Redesigning a nanobody against an HPt domain-containing protein

The target is an HPt domain-containing protein from Fundidesulfovibrio magnetotacticus: MRERFRVAFGLPEESVDHLVATSRKAVAQGLARLAASCATGDRAALSHWSHSLKGSLLNAGLDDEALRARRIEELAASAPMDVLAGRVAILSLGLAAFLDGS

The starting nanobody, numbered sequentially along its chain: QVQLVEYGGGSVQAGGYLRLSCVASGSLSSLLLVGWYRQAPGKERELVASILSDGITDYADSVKGRFTISRDNAKNTVYLQMNSLKPEDTAVYYCAALSYSNLLRAYWGQGTQVTVSS

Structure prediction before any mutation:
Amino acid sequence: MRERFRVAFGLPEESVDHLVATSRKAVAQGLARLAASCATGDRAALSHWSHSLKGSLLNAGLDDEALRARRIEELAASAPMDVLAGRVAILSLGLAAFLDGS
Amino acid sequence: QVQLVEYGGGSVQAGGYLRLSCVASGSLSSLLLVGWYRQAPGKERELVASILSDGITDYADSVKGRFTISRDNAKNTVYLQMNSLKPEDTAVYYCAALSYSNLLRAYWGQGTQVTVSS
């Protein structure tokens, strides 16, 4: 992620550090909203927040995690809620290293 | 508070196999899921396998079909069987877990080195 910002935008190291920190906060917030959607059984919110988080993860270069978010998005309307909750937990563990700096 | 300790790392030739163990200090049933991360030199940590408390598993595409995660609740242990090992599997492997109480805070082991020679 850090190199992607530096190469794509020619940014100084200080600006890259700020963008990485902002991305961690956005991902943590998106994950919390996704988990809350599971807790309430809100399938529209599951679809919305998994889609939003997938986009954030792709932009951060977290391709495996983006695939996991895409699978939640694909299943949001139809899968049993316990299956969706398990998928959200797997995504959360896959993001643990990225969020560890927070 | 949960502590995780990894065992079973070592050196092996390409095409070989290893089994890693992650022993939890508390009951494994208090953990929502346990997984294995790896970190190759100069790379970021990546989740390669995970297992939920109900036995459902997930794998990264790069290890699917070669690695198998399993759990033994009686021994408070999660295993990673690694078959058909490749030099690109060389990494420090970390056990990581989430409890039911906080999905945003993982517990981490100290890591075990796996080296695969060509």

Every structure here is predicted, and every verdict on binding comes from scoring those models, with nothing measured.

Round 1 tries L98N in the nanobody's CDR3, where Leu98 rests against the target's Ser92 and Leu93. Computed binding goes down sharply, and the variant has no reliable docked position. Replacing a greasy side chain with a polar amide probably gives up useful packing that, with these neighbours, nothing makes up for. The starting design remains the current lead.

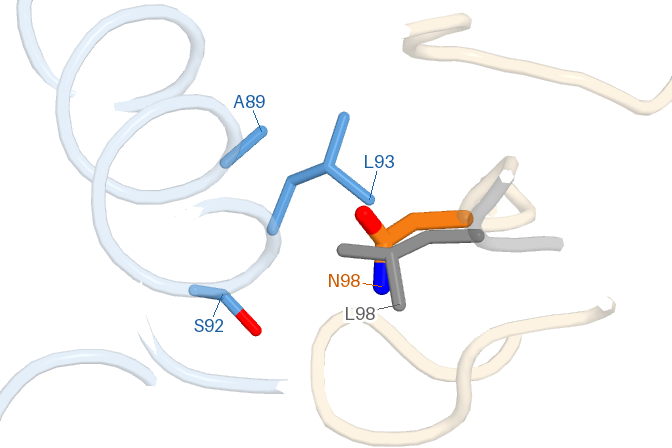
L98N beside target Ala89, Ser92 and Leu93, with the old side chain in gray, the new one in orange and target residues in blue. Throughout, dashed lines are the polar contacts of just the one model drawn; some don't hold up in repeat predictions, and the text doesn't count them.

Round 2 makes two swaps in CDR2, L52F and D58N. Leu52 touches the target's Gly86, while Asp58 forms salt bridges with target Arg68 and Arg87 and leans on Ile90. Predicted affinity falls steeply, and the model cannot settle on a complex. Asparagine lacks the charge that suits those arginines, and phenylalanine adds bulk against the helix, so either could be responsible.

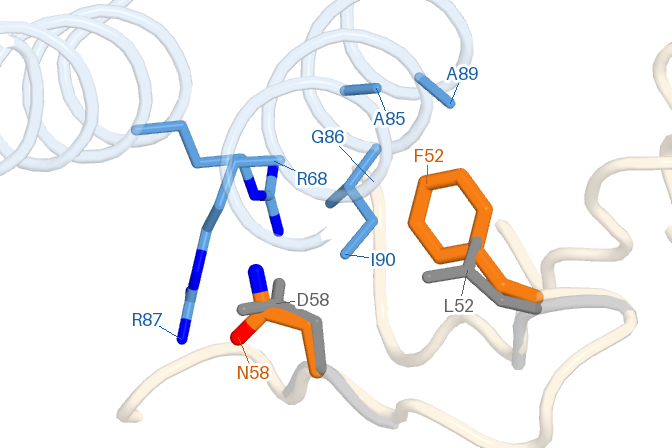
L52F and D58N overlaid on the earlier pose, near target Arg68, Gly86, Arg87 and Ile90.

Round 3 combines G35R in CDR1 with L98Y. The nanobody's Gly35 only grazes target Leu93, and Leu98 packs against that same leucine and Ser92. The variant is far inferior by the computed score, with no trustworthy placement. Both swaps bring larger side chains close to Leu93, which suggests crowding, though their effects cannot be separated.

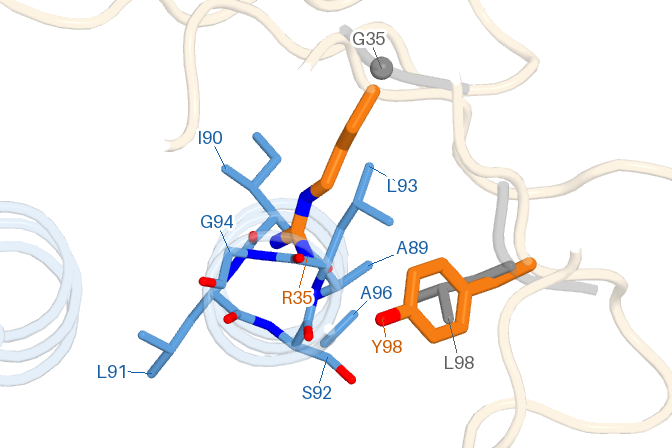
G35R and L98Y overlaid on the earlier pose, around target Ser92, Leu93 and Gly94.

Round 4 tests L104F, at a CDR3 position where leucine touches the target's Leu31. Computed binding goes up. Phe104 keeps that contact and extends to target Ala32, while elsewhere the nanobody's Leu47 now meets Arg68 and its Leu103 meets Ala89. A broad aromatic ring probably covers this nonpolar stretch of helix more fully than leucine does. This variant becomes the current lead.

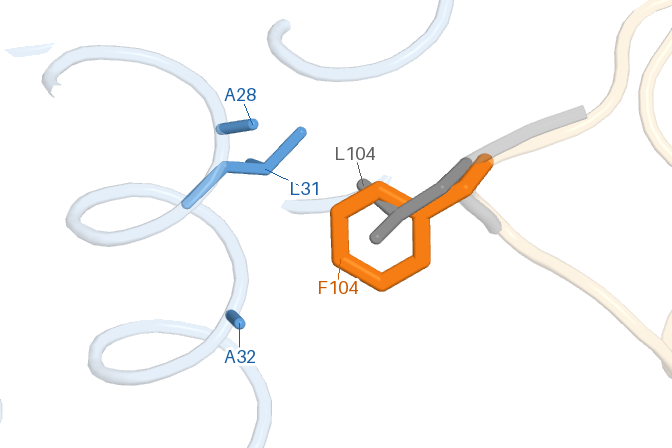
L104F next to target Ala28, Leu31 and Ala32.

Round 5 pairs L32A with F104P. The nanobody's Leu32, in CDR1, sits on target Ala89, and Phe104 covers target Leu31 and Ala32. Together the swaps are predicted to diminish binding greatly, and no dependable pose emerges. Each removes hydrophobic surface, and proline also restricts the loop's backbone, so there are several plausible causes.

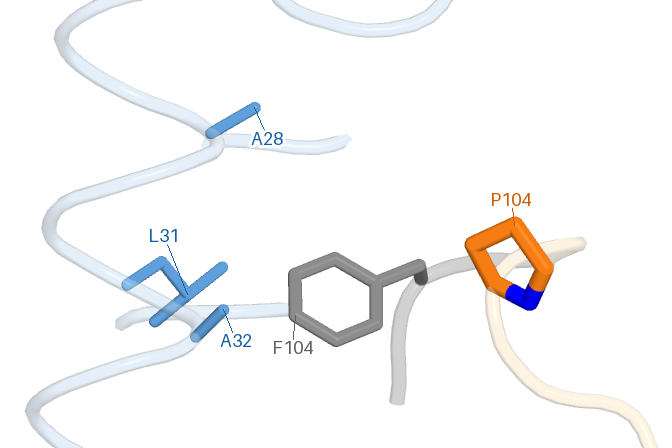
F104P overlaid on the earlier pose, beside target Ala28, Leu31 and Ala32.

In round 6, L98N comes with Y100R. Leu98 lies against the target's Ser92 and Leu93, whereas Tyr100, also in CDR3, has no consistent contact with the target. Predicted affinity falls a long way, leaving the docking uncertain. The result resembles that of L98N alone, so it reveals little about arginine at position 100.

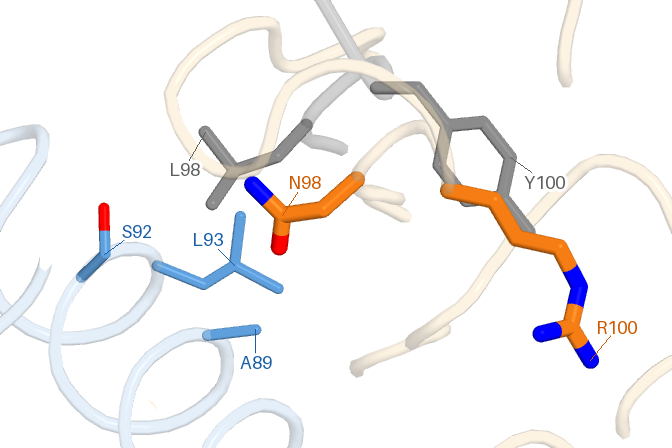
L98N and Y100R, with target Ala89, Ser92 and Leu93.

Round 7 puts L32A together with L98N, replacing the leucines that touch target Ala89 and the Ser92–Leu93 pair, respectively. Computed binding goes down heavily, and the model finds no convincing arrangement. Thinning the nonpolar contact at two places along one helix may leave too little to hold the nanobody there.

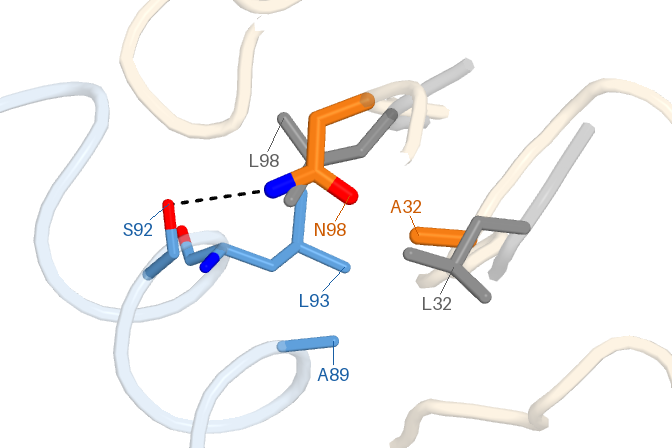
L32A and L98N near target Ala89, Ser92 and Leu93.

Round 8 keeps both swaps within CDR3, L98N and F104P. The outgoing leucine contacts target Ser92 and Leu93, and the outgoing phenylalanine contacts target Leu31 and Ala32. By the computed score this design is much inferior, and its position on the target is unresolved. The loop may be losing its grip on both patches at once.

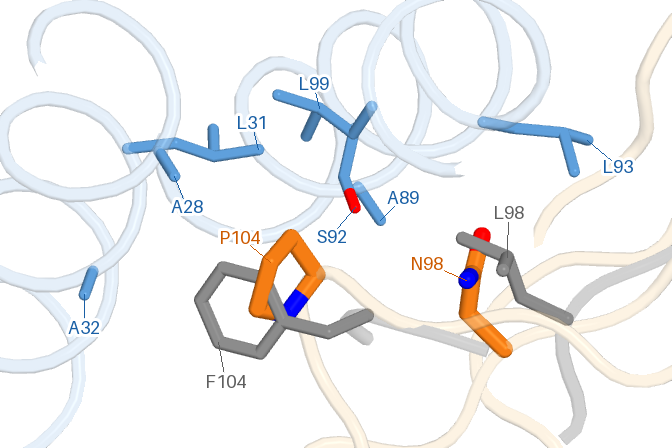
L98N and F104P, with target Leu31, Ala32, Ser92 and Leu93.

Round 9 tries L33M and L52Y. Leu33, in CDR1, nestles among the target's Ala89, Ile90 and Leu93, and Leu52 lies over target Gly86. Predicted affinity falls markedly, with no credible complex to inspect. Methionine is longer than leucine and tyrosine is bulkier, so one or both may fit poorly where the helix comes close. The L104F design is still the current lead.

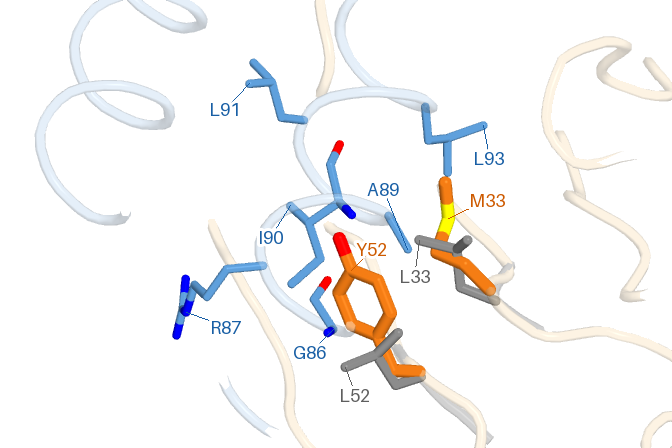
L33M and L52Y overlaid on the earlier pose, near target Gly86, Ala89, Ile90 and Leu93.

Round 10 combines L33A with L98N. Leu33 touches the target's Ala89, Ile90 and Leu93, and Leu98 touches its Ser92 and Leu93. The pair is predicted to boost binding. Ala33 keeps all of leucine's partners, and Asn98 hydrogen-bonds to the backbone of Ala89 while still touching Leu93. The nanobody's Leu103 also gains contact with Ser92, and Phe104 reaches target Ala35.

Every earlier design carrying Asn98 had leucine at position 33 and fared badly. A reasonable inference is that the smaller alanine lets the helix settle where the amide can reach its backbone, although L33A is not tested alone. Both swaps join the current lead.

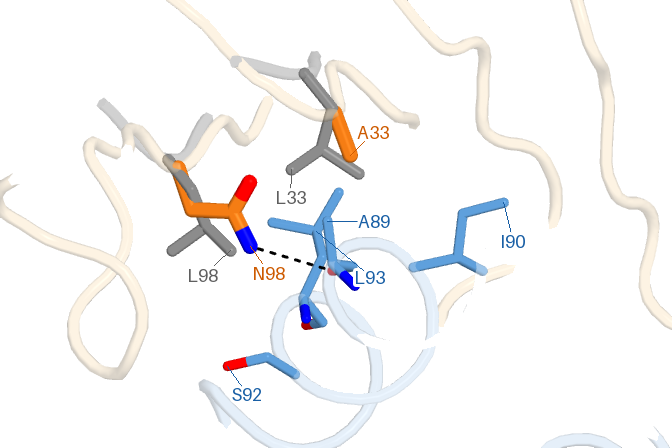
L33A and L98N against target Ala89, Ile90, Ser92 and Leu93.

Round 11 introduces A33I and A96N. Ala33 contacts target Ala89, Ile90 and Leu93, while the nanobody's Ala96, at the base of CDR3, just brushes Leu93. Computed binding goes down by a wide margin, and the pose becomes unreliable. Isoleucine restores bulk at position 33, which would fit the idea that Asn98 needs a small neighbour, but a larger polar residue at 96 could also be to blame.

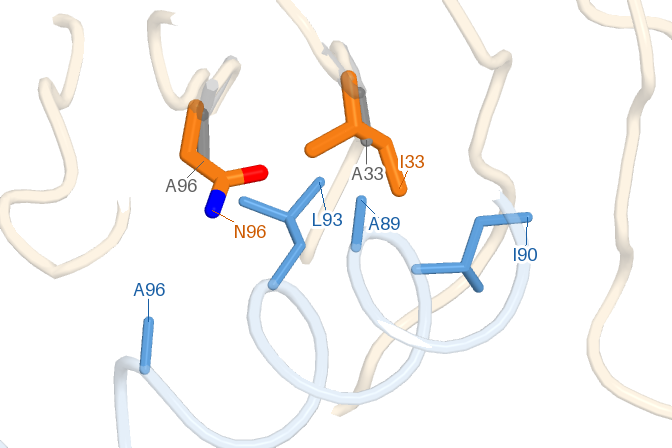
A33I and A96N overlaid on the earlier pose, beside target Ala89, Ile90 and Leu93.

Round 12 brings in L32Y and L103I. The nanobody's Leu32 touches target Ala89, and its Leu103 packs against Ala89 and Ser92, with a backbone hydrogen bond to that serine. Predicted affinity rises. Tyr32 spreads across Ala85, Gly86 and Ala89 and hydrogen-bonds to the Gly86 backbone, while Ile103 keeps leucine's interactions and adds Val88. The nanobody's Asp58 now packs against Arg68, and Asn98 loses touch with Leu93.

Alanine and glycine leave a flat surface on the helix that should suit a ring, and branched isoleucine may fit well beside valine. The credit cannot be divided, and both swaps are carried into the current lead.

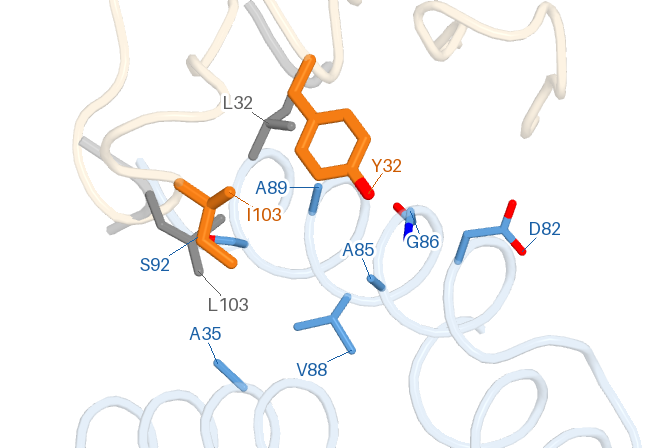
L32Y and L103I along target Ala85, Gly86, Val88, Ala89 and Ser92.

Round 13 tests L52F by itself, with Leu52 now touching both Gly86 and Ile90 of the target. The variant is far inferior by the predicted score. Phe52 has the same partners and the nanobody's Ser50 gains contact with Ile90, but Tyr32 loses its hydrogen bond, Ala33 leaves Leu93 and Ile103 stops packing on Ser92. The ring probably nudges the helix out of its seat, consistent with the poor showing of the earlier aromatic variants at 52.

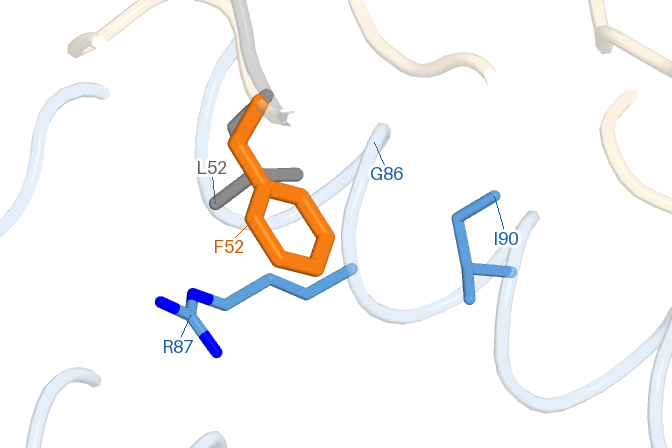
L52F near target Gly86, Arg87 and Ile90, with the old nanobody overlaid on the new pose.

Round 14 makes the CDR3 swaps A97Q and I103M. The nanobody's Ala97 scarcely reaches target Leu93, while Ile103 lies against Val88, Ala89 and Ser92 and hydrogen-bonds to Ser92 through its backbone. Computed binding goes down substantially. Gln97 gains nothing, and Met103 keeps the hydrogen bond but loses the packing on Ser92. Ala33 comes away from Ala89, Ile90 and Leu93, and the nanobody's Asp61 ends up near the target's similarly charged Asp64. Either longer side chain might be shifting the whole fit.

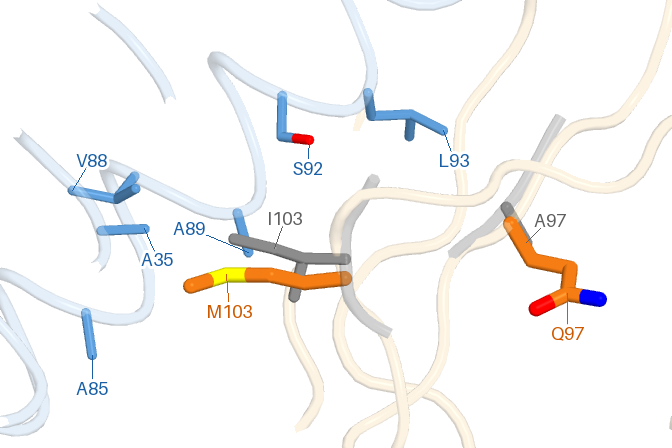
A97Q and I103M, with target Val88, Ala89, Ser92 and Leu93.

Round 15 tries Y32F, removing the hydroxyl from a residue that covers target Ala85, Gly86 and Ala89 and hydrogen-bonds to the Gly86 backbone. Predicted affinity holds about level. Phe32 covers the same surface without the hydrogen bond, suggesting that the ring's packing matters more than that bond. The current lead keeps Tyr32.

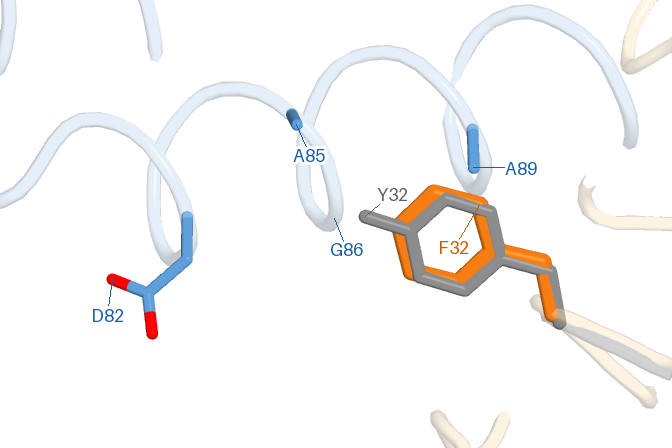
Y32F beside target Ala85, Gly86 and Ala89.

Round 16 pairs D58S with F104P. Asp58 forms salt bridges with target Arg68 and Arg87 and packs against Arg68 and Ile90, while Phe104 spans target Leu31, Ala32 and Ala35. The swaps are predicted to diminish binding severely. Ser58 makes no lasting contact, and Pro104 trades Ala35 for Ala28. Tyr32 loses its hydrogen bond, and Ala33 parts from Ile90 and Leu93. The nanobody gains a salt bridge from Arg45 to target Asp100, and its Tyr100 reaches Ala35 and Ala85, but these apparently cannot compensate. Losing the charge, the ring or both could explain the drop.

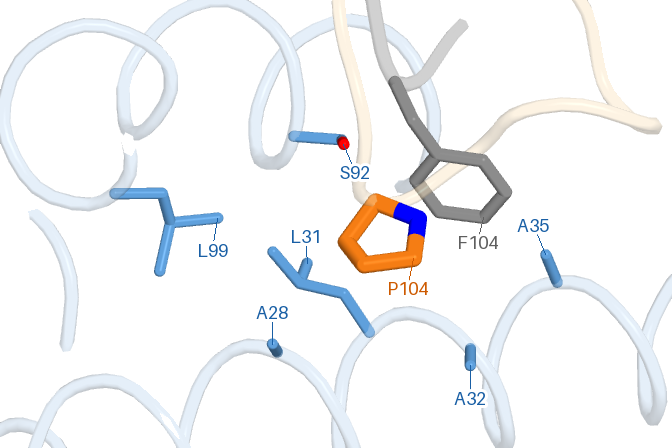
F104P near target Ala28, Leu31, Ala32 and Ala35.

The best design overall comes from round 12 and carries L32Y, L33A, L98N, L103I and L104F. Its computed binding is far above that of the start, and its interface is modelled with confidence.

Its sequence is: QVQLVEYGGGSVQAGGYLRLSCVASGSLSSLYAVGWYRQAPGKERELVASILSDGITDYADSVKGRFTISRDNAKNTVYLQMNSLKPEDTAVYYCAANSYSNIFRAYWGQGTQVTVSS

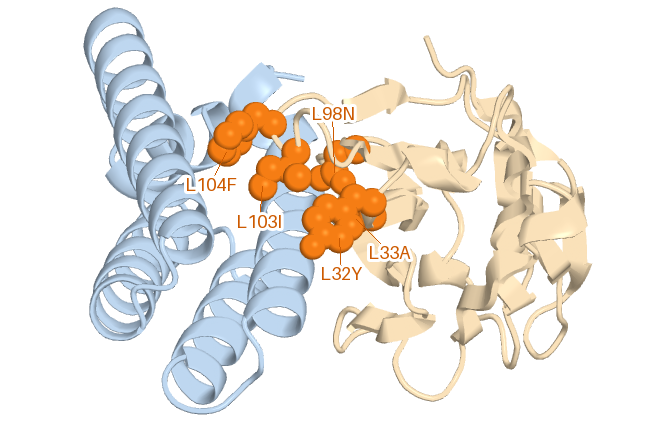
The final complex, with the target in pale blue, the nanobody in pale orange and the side chains that differ from the start as orange spheres.

The predictions favor a binder that fits closely along the target helix from Ala85 to Ala97. On the nanobody, that means an aromatic ring at 32, either tyrosine or phenylalanine, and a small alanine at 33 paired with Asn98, which bonds to the Ala89 backbone. Leucine suits position 52, and isoleucine at 103 covers Val88, Ala89 and Ser92. Beyond that helix, the models favor Phe104 over target Leu31, Ala32 and Ala35, and retain the negative charge of Asp58 facing Arg68 and Arg87. Framework residues Tyr37, Arg45, Leu47 and Trp108 cover the target's Leu93 to Ala97 region, though no swap tests them.

The clearest things to avoid, by these predictions, are an aromatic ring at 52 and Asn98 alongside a bulky residue at 33. Proline at 104, alanine at 32, methionine at 103, an uncharged residue at 58 and larger side chains at 35, 96 or 97 also appear only in poorly scoring designs, but always with a second swap, so the case against each is less certain.